# Mutations in a minibinder against a DUF5615 protein

A lone tryptophan sits on a strand in the binding site of the target, a DUF5615 domain-containing protein from Ferrimicrobium. The site also includes a strand available for backbone pairing and a helical surface bearing leucines and charged side chains.

Target sequence: MQFVVDAQLPPALARWITCQGYDALHLIDLGMLGAKDQEIWALGRHEGSIIVSKDSDFAALSLSDNQGPPVLWLRLANCRTPELIRILTPLWPLAIDRLTDGEKLVELRG

Starting minibinder, 73 residues: QLRIRPERDDDEPEGVFATGNALDLRVRPRTDNPDASIYVTRRYEAEDPDEAEEMYARLVAEGGFRPFSLEEI

Computed backbone of the complex, before any changes:
């Protein structure tokens, strides 16, 4: 199970996911900060990566493209990285359980 | 009668949403923390509203998801 973290989210989130025991890259690690949603989608599909994003466009894509990557959709208020991680920490095992079960769209609302 | 909303709203709770010829079922997984703000959405190609309601009822009854009303809204 591997993750691609969208540019709107901090690179430290990808590092935190790595600390939880999963492969994770931020778009900055991939040289893709300027990438369009379709390019990120294609990467996720090709690599078999879960897309982590705040953008509802990826959530909509997950429902319209049943051959696309899963999406972890973070519907959270803008916050600094430590607070983002604090909010995610109790939710992360639940999200992993749903993604492991094959859910294509998992939504966290903080 | 099935409670179908014609357009998904980001603030909508659990429910069934029509999207063209598909139905999206948005549900909360059953967890040890019933206040946990986690949702999953699945898209189904239902032939009619009764089929969509039966799919939702099976998801809730068979476990993994916390029920909330598809009843009177």
């Amino acid at each position: 199970m591997q993750f691609v973290v969208d540019a709107q989210l901090p690179p430290a989130l990808a590092r935190w996911i790595t600390c939880q025991g999963y492969d994770a890259l931020h778009l900055i690690d991939l040289g893709m900060l300027g990438a369009k949603d379709q390019e990120i989608w294609a990467l996720g599909r090709h690599e078999g990566s879960i897309i982590v994003s705040k953008d509802s466009d990826f959530a909509a894509l997950s429902l319209s493209d049943n051959q696309g990557p899963p999406v972890l959709w973070l519907r959270l208020a803008n916050c600094r990285t430590p607070e983002l991680i604090r909010i995610l920490t109790p939710l992360w095992p639940l999200a992993i359980d749903r993604l492991t079960d094959g859910e294509k769209l998992v939504e966290l609302r903080g | 009668q099935l409670r179908i909303r014609p357009e998904r709203d980001d603030d909508e709770p659990e429910g069934v949403f029509a999207t063209g010829n598909a139905l999206d079922l948005r549900v909360r997984p059953r967890t040890d923390n019933p206040d946990a703000s986690i949702y999953v959405t699945r898209r189904y190609e239902a032939e009619d509203p009764d089929e969509a309601e039966e799919m939702y009822a099976r998801l809730v009854a068979e476990g993994g998801f916390r029920p909330f009303s598809l009843e009177e809204i």

All structures and binding effects described here are computed predictions, not measurements. Each variant is made from the best design so far and compared with it, and its mutations are dropped unless stated otherwise. Target residues are always labelled as such; all others belong to the binder.

## The paired strand and its neighbours

The binder's third strand pairs with the target through backbone hydrogen bonds. On this strand, I38 rests against target L94, A95, V106 and L108, and I38V shortens it by one carbon. The variant is predicted to bind less tightly than the starting design. No reliable pose emerges, so looser hydrophobic packing is only a possible cause.

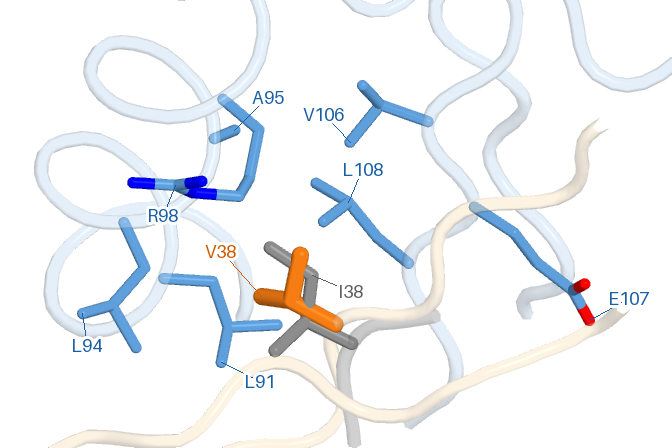
I38V near target L94, A95, V106 and L108, with the old side chain in gray, the new one in orange and target residues in blue. Dashes in these pictures mark polar contacts in a single prediction; some don't hold up in repeat predictions, and the text doesn't count them.

I38Y puts an aromatic ring at the same hydrophobic patch, while R43F replaces an arginine farther along the strand that lies against target L63. With both mutations, the complex is expected to form far less readily. The binder's placement is uncertain. Tyrosine may be too bulky for the patch, though either change could be responsible.

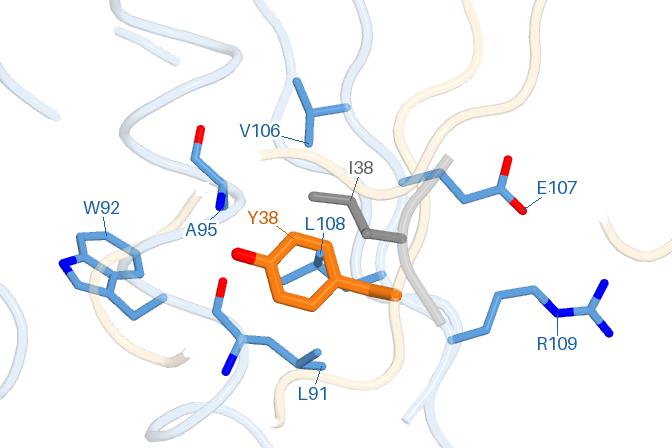
I38Y, laid onto the earlier pose, near target L91, A95, V106 and L108.

I38E brings an acid to the patch, and D11E lengthens a first-strand residue that only grazes target R109. The prediction places this variant far below the best design so far. It has no dependable pose. Burying a carboxylate among leucines is probably costlier than exchanging one acid for another, but the two are not separated.

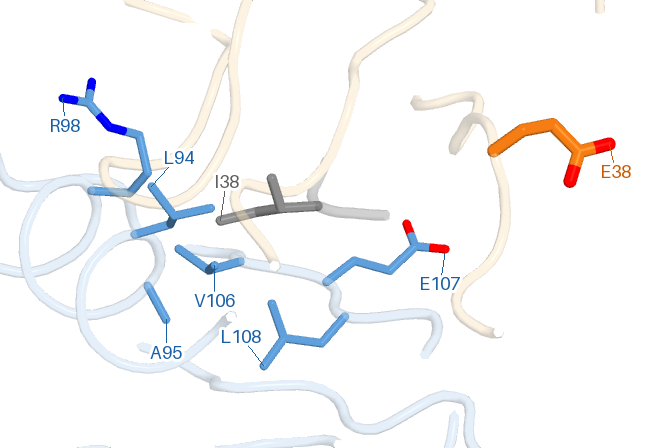
I38E, laid onto the earlier pose, near target L94, A95, V106 and L108.

On the second strand, R26 forms a salt bridge with target E107 while lying near the positive target R75 and R109. R26N is combined with F65H, at a loop position that brushes target E103. Modelling suggests that the pair loosens binding. The new contacts cannot be resolved, but a neutral asparagine could not keep the salt bridge.

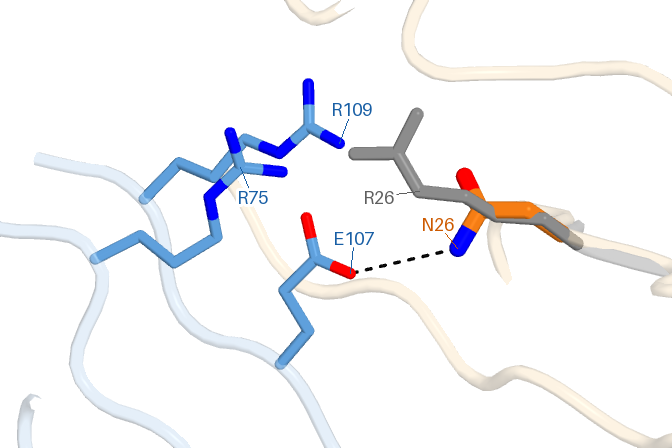
R26N beside target R75, E107 and R109.

S37D alters a third-strand serine that lies against target R109 and hydrogen-bonds to it backbone to backbone, while R43A removes most of the side chain touching target L63. This variant is predicted to bind less tightly than the best design so far. Its pose is unsettled. Any attraction between aspartate and target R109 may be outweighed by aspartate's poor fit to strands or by lost packing at position 43.

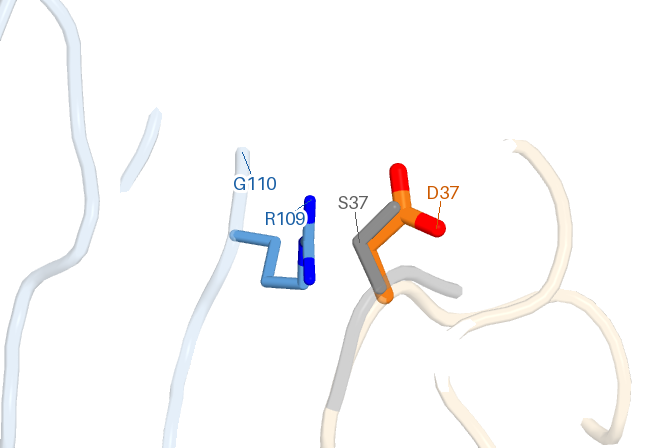
S37D beside target R109 and G110.

S37R places arginine at that position next to target R109, and V40K replaces a third-strand valine nestled against target R98 and E103. Upon these mutations, the modelled complex forms far less readily. No arrangement is well defined. Both add positive charge near a target arginine, so repulsion at either site is plausible.

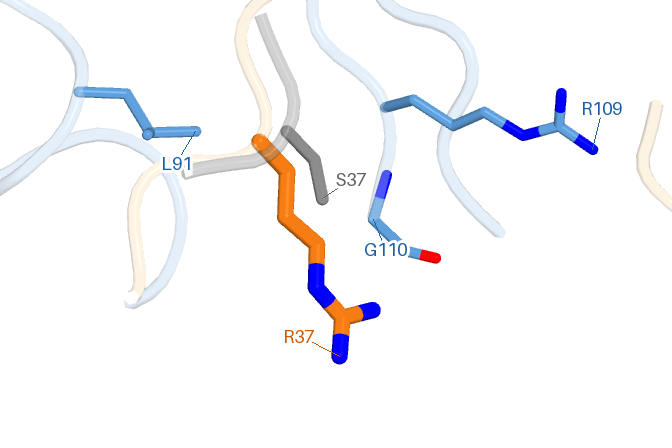
S37R near target L91, R109 and G110.

R26N on its own removes the arginine that pairs with target E107. The computed ranking puts it below the best design so far. Although the pose is unreliable, this shows that R26N is unfavorable without F65H. The salt bridge seems to be worth more than relief from the neighbouring positive charges.

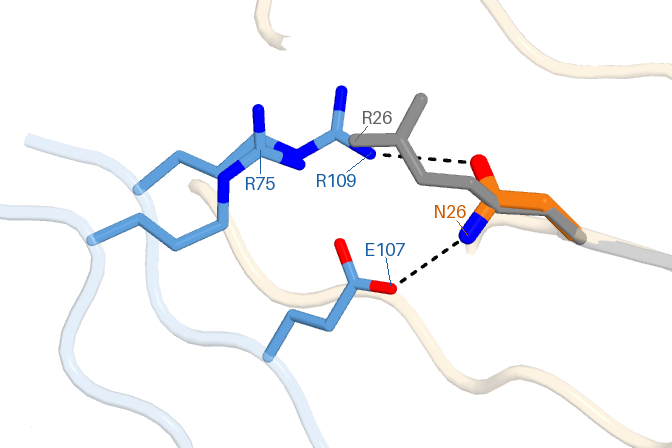
R26N with target E107, R75 and R109.

R43Q substitutes a shorter, neutral side chain for the arginine on target L63. The model suggests that this greatly loosens binding. It gives no trustworthy geometry, but glutamine may lack the reach that lets arginine lay its hydrocarbon stem on the leucine.

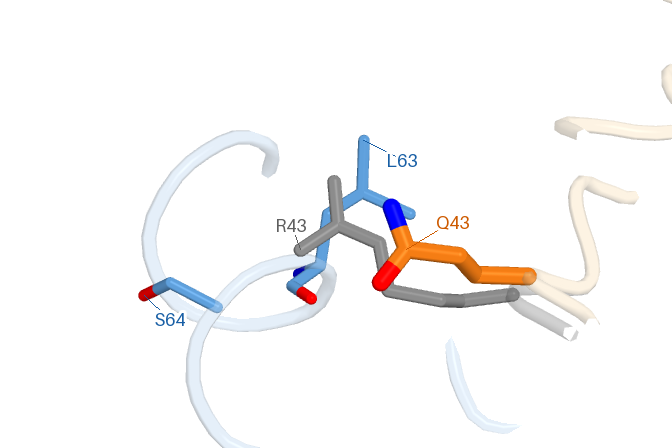
R43Q beside target L63 and S64.

R43Y offers target L63 an aromatic ring in place of the same arginine. The variant is predicted to bind far less tightly than the best design so far. Its placement is again unclear. Since neither glutamine nor tyrosine can stand in, arginine's charge or flexible length probably matters beyond simple packing.

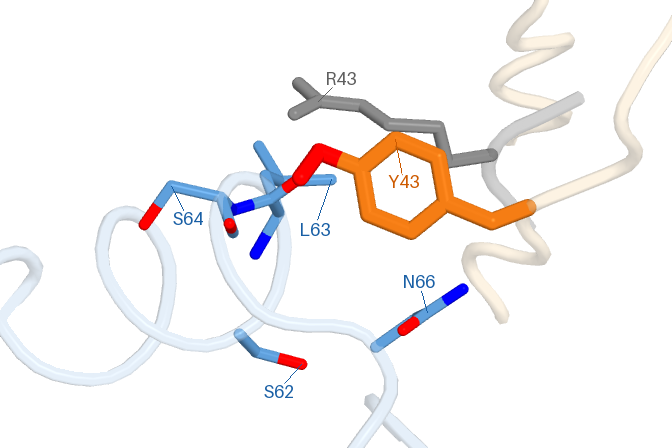
R43Y near target S62, L63, S64 and N66.

I38V, which trims the side chain on target L94, A95, V106 and L108, is now paired with L70R, in a loop with no lasting target contact. Upon these mutations, the complex is predicted to form far more readily, and both are carried forward. The binder shifts so that V38 meets target L91, L94 and L108. Its loop residue R8 gains a salt bridge to target D97 and lies against target R98 despite their shared charge. Because I38V alone is unfavorable, the gain depends on L70R, by itself or together with the valine. R70 still makes no steady contact, so the contacts do not explain its role.

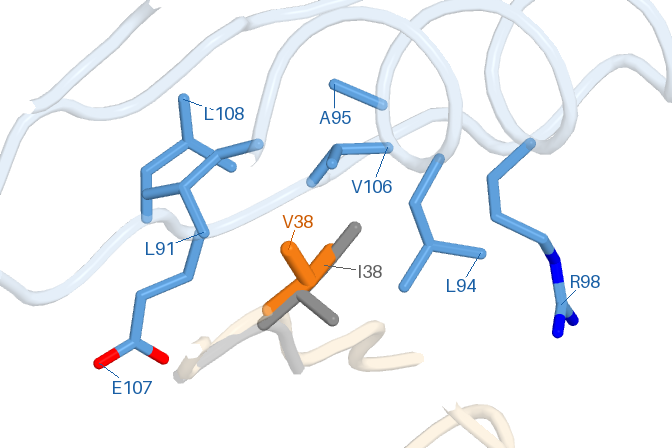
I38V among target L91, L94, A95, V106 and L108.

## The hydrophobic contacts along the sheet

T41, on the third strand, touches target L63 and L105 and shares a backbone hydrogen bond with the latter. Computed scoring of T41I places it above the best design so far, and it is kept. I41 retains those interactions and also reaches target W73 and E107, while D10 comes near the like-charged target D97. Isoleucine preserves threonine's strand-favoring branched shape but has no hydroxyl, which probably suits these nonpolar neighbours.

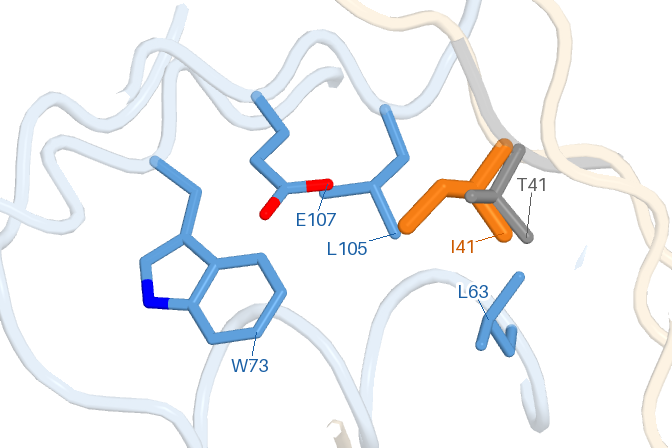
T41I among target L63, W73, L105 and E107.

P29V replaces a second-strand proline resting on target R98, and D9R reverses the charge of a loop residue with no persistent target contact. The modelled complex suggests that they tighten binding, and both are carried forward. V29 touches target L94 as well as target R98, D10 gains a backbone hydrogen bond to that arginine, and I41 loses contact with target E107. Valine may regularize the strand and extend the hydrophobic contact, although D9R could contribute by rearranging the loop.

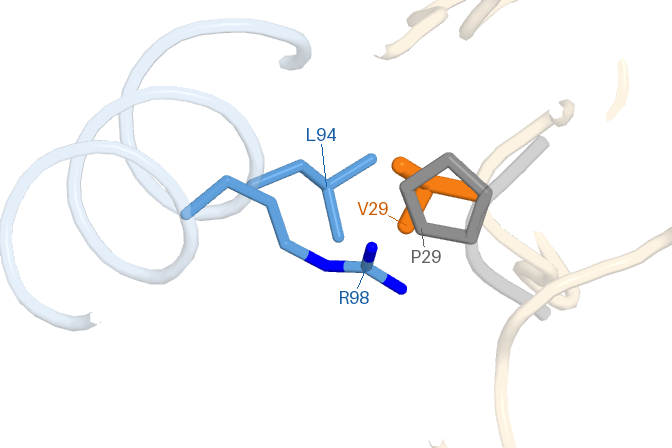
P29V beside target L94 and R98.

## The helical surface and its charged rim

A36P changes a loop residue that skims target P90, L91 and L94. It comes with R42K, at a third-strand arginine that pairs with target E103 near target R98. The variant is predicted to bind less tightly than the best design so far. P36 contacts target L91 and G110, K42 keeps the salt bridge, and I41 regains target E107. However, R5 loses its salt bridge to target E103 and D10 its hydrogen bond to target R98, losses that may outweigh the added packing.

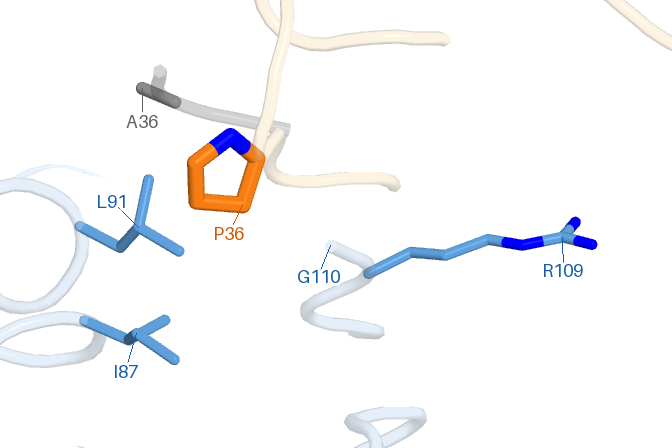
A36P near target L91, R109 and G110, with the old binder laid onto the new pose.

D11T removes an acid that now forms a salt bridge with target R98, and V38R replaces the valine among target L91, L94 and L108. With these changes, the complex is expected to form far less readily. No pose is convincing. A long, charged side chain among leucines and a lost ion pair are both plausible causes.

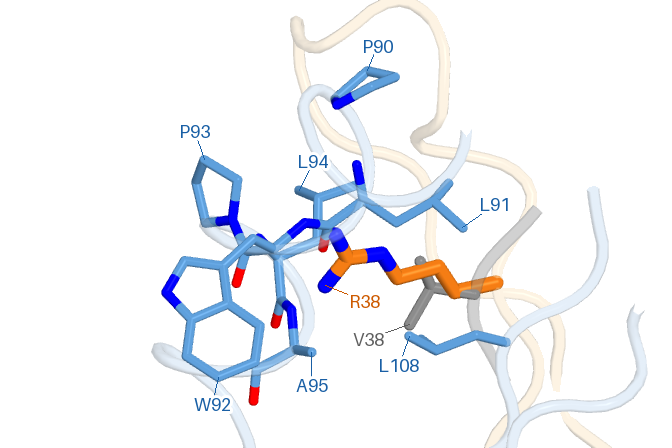
V38R, laid onto the earlier pose, near target L91, L94, A95 and L108.

D24F enlarges a second-strand residue in marginal contact with target L63, while R42K again alters the partner of target E103. The prediction ranks the pair below the best design so far. F24 and F17 settle against target L63, I73 meets target W73, and K42 holds the salt bridge. Yet the same bonds from R5 and D10 disappear. Their loss in both R42K variants points to the lysine, although it is never tested alone.

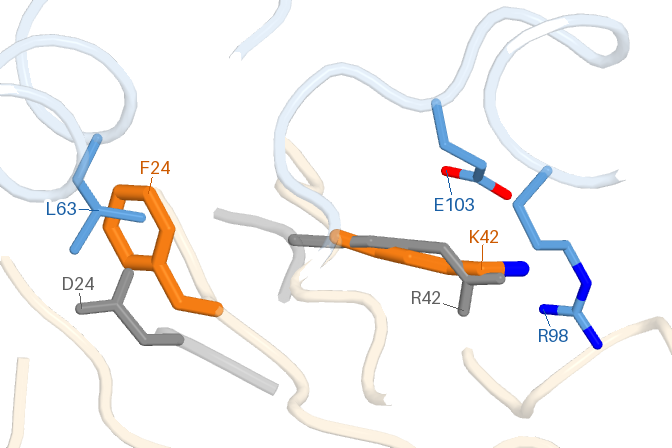
R42K and D24F with target L63, R98 and E103.

D24F, at the fringe of target L63, is next combined with V38N, which puts an amide where valine meets the target leucines. Modelling suggests that this greatly loosens binding. F24 again contacts target L63, and N38 touches target L91 and L108, hydrogen-bonding to the backbone of the former. Some packing is gained elsewhere, but positions 31 and 38 both lose target L94, and D10 loses its bond to target R98. The new hydrogen bond probably fails to repay the burial of a polar group, though D24F may share the cost.

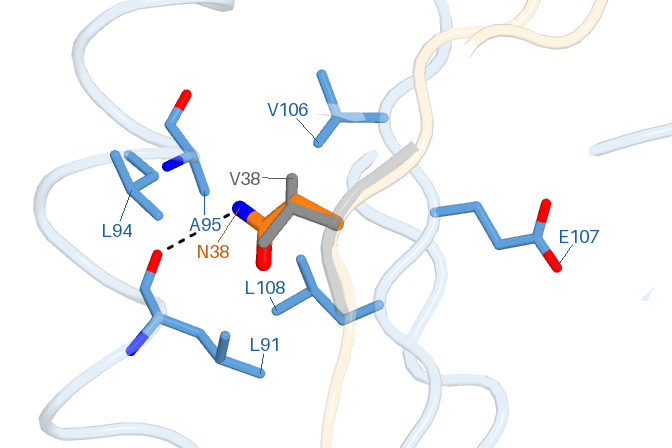
V38N among target L91, L94, A95 and L108.

R26D turns the salt-bridge partner of target E107 into an acid, and V38K replaces the valine in the leucine patch with lysine. The variant is predicted to bind far less tightly than the best design so far. Its geometry is uncertain, but repulsion from target E107 and a buried charge could each contribute.

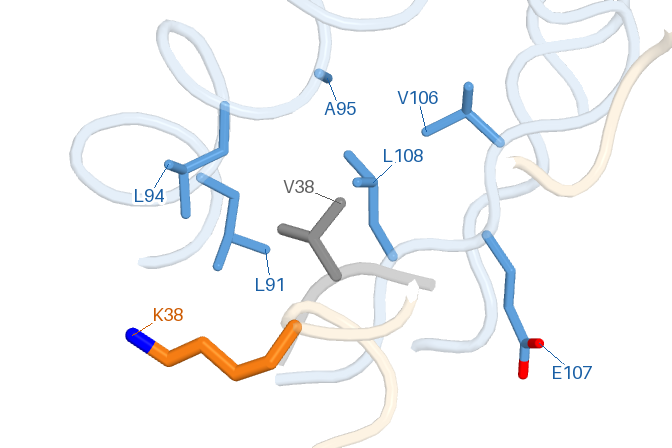
V38K, laid onto the earlier pose, near target L91, L94, V106 and L108.

R8K changes the loop arginine that bridges target D97 and D101 and lies against target R98, while N33V changes a loop residue that lightly touches target P90. Upon these mutations, the modelled complex forms far less readily. The binder shifts, V33 meets target P90 and L91, and K8 has no stable contact. R9 moves in against target R98 and pairs with target D101, but R5 loses its bridge to target E103 and D10 its bond to target R98. Lysine may be unable to span both acids as arginine's broad guanidinium group does, though N33V could also drive the shift.

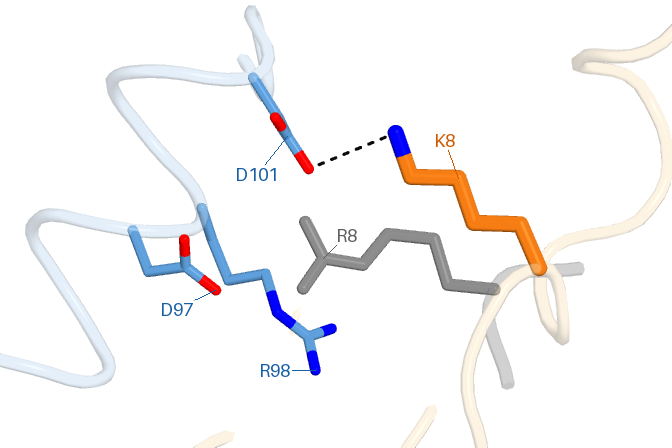
R8K near target D97, R98 and D101.

## The interface as a whole

The best design overall carries D9R, P29V, I38V, T41I and L70R. It is predicted to bind far better than the starting design, and its interface is modelled with confidence.

Final sequence: QLRIRPERRDDEPEGVFATGNALDLRVRVRTDNPDASVYVIRRYEAEDPDEAEEMYARLVAEGGFRPFSREEI

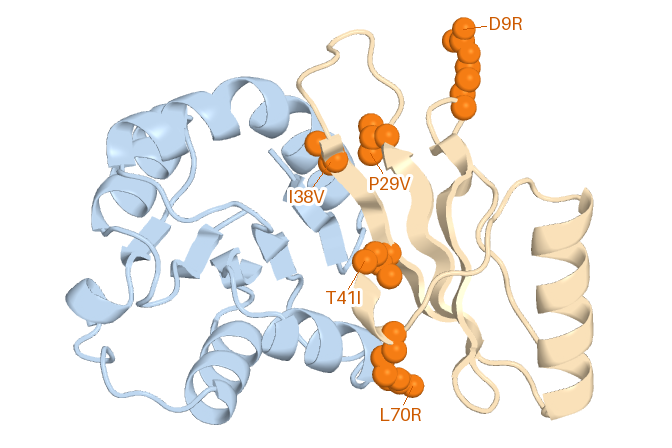
The final complex, with the target in pale blue, the binder in pale orange and side chains that differ from the start as orange spheres.

The predictions favor a binder strand whose backbone at positions 37, 39 and 41 pairs with target R109, E107 and L105. Position 38 suits a compact, branched hydrophobic side chain facing target L91, L94 and L108, with valine favored only in the company of L70R. Isoleucine is preferred to threonine at position 41, against target L63 and L105. Valine at position 29, introduced with D9R, adds packing on target L94.

Around this core, the predictions favor arginines: R26 facing target E107, R43 on target L63 and, on evidence from paired mutations, R8 at target D97 and D101 and R42 at target E103. They also favor preserving the links from R5 to target E103 and from D10 and D11 to target R98. They argue against charged, polar or bulky residues at position 38, against treating lysine as equivalent to arginine, and against extra packing at the rim that comes at the expense of this polar network.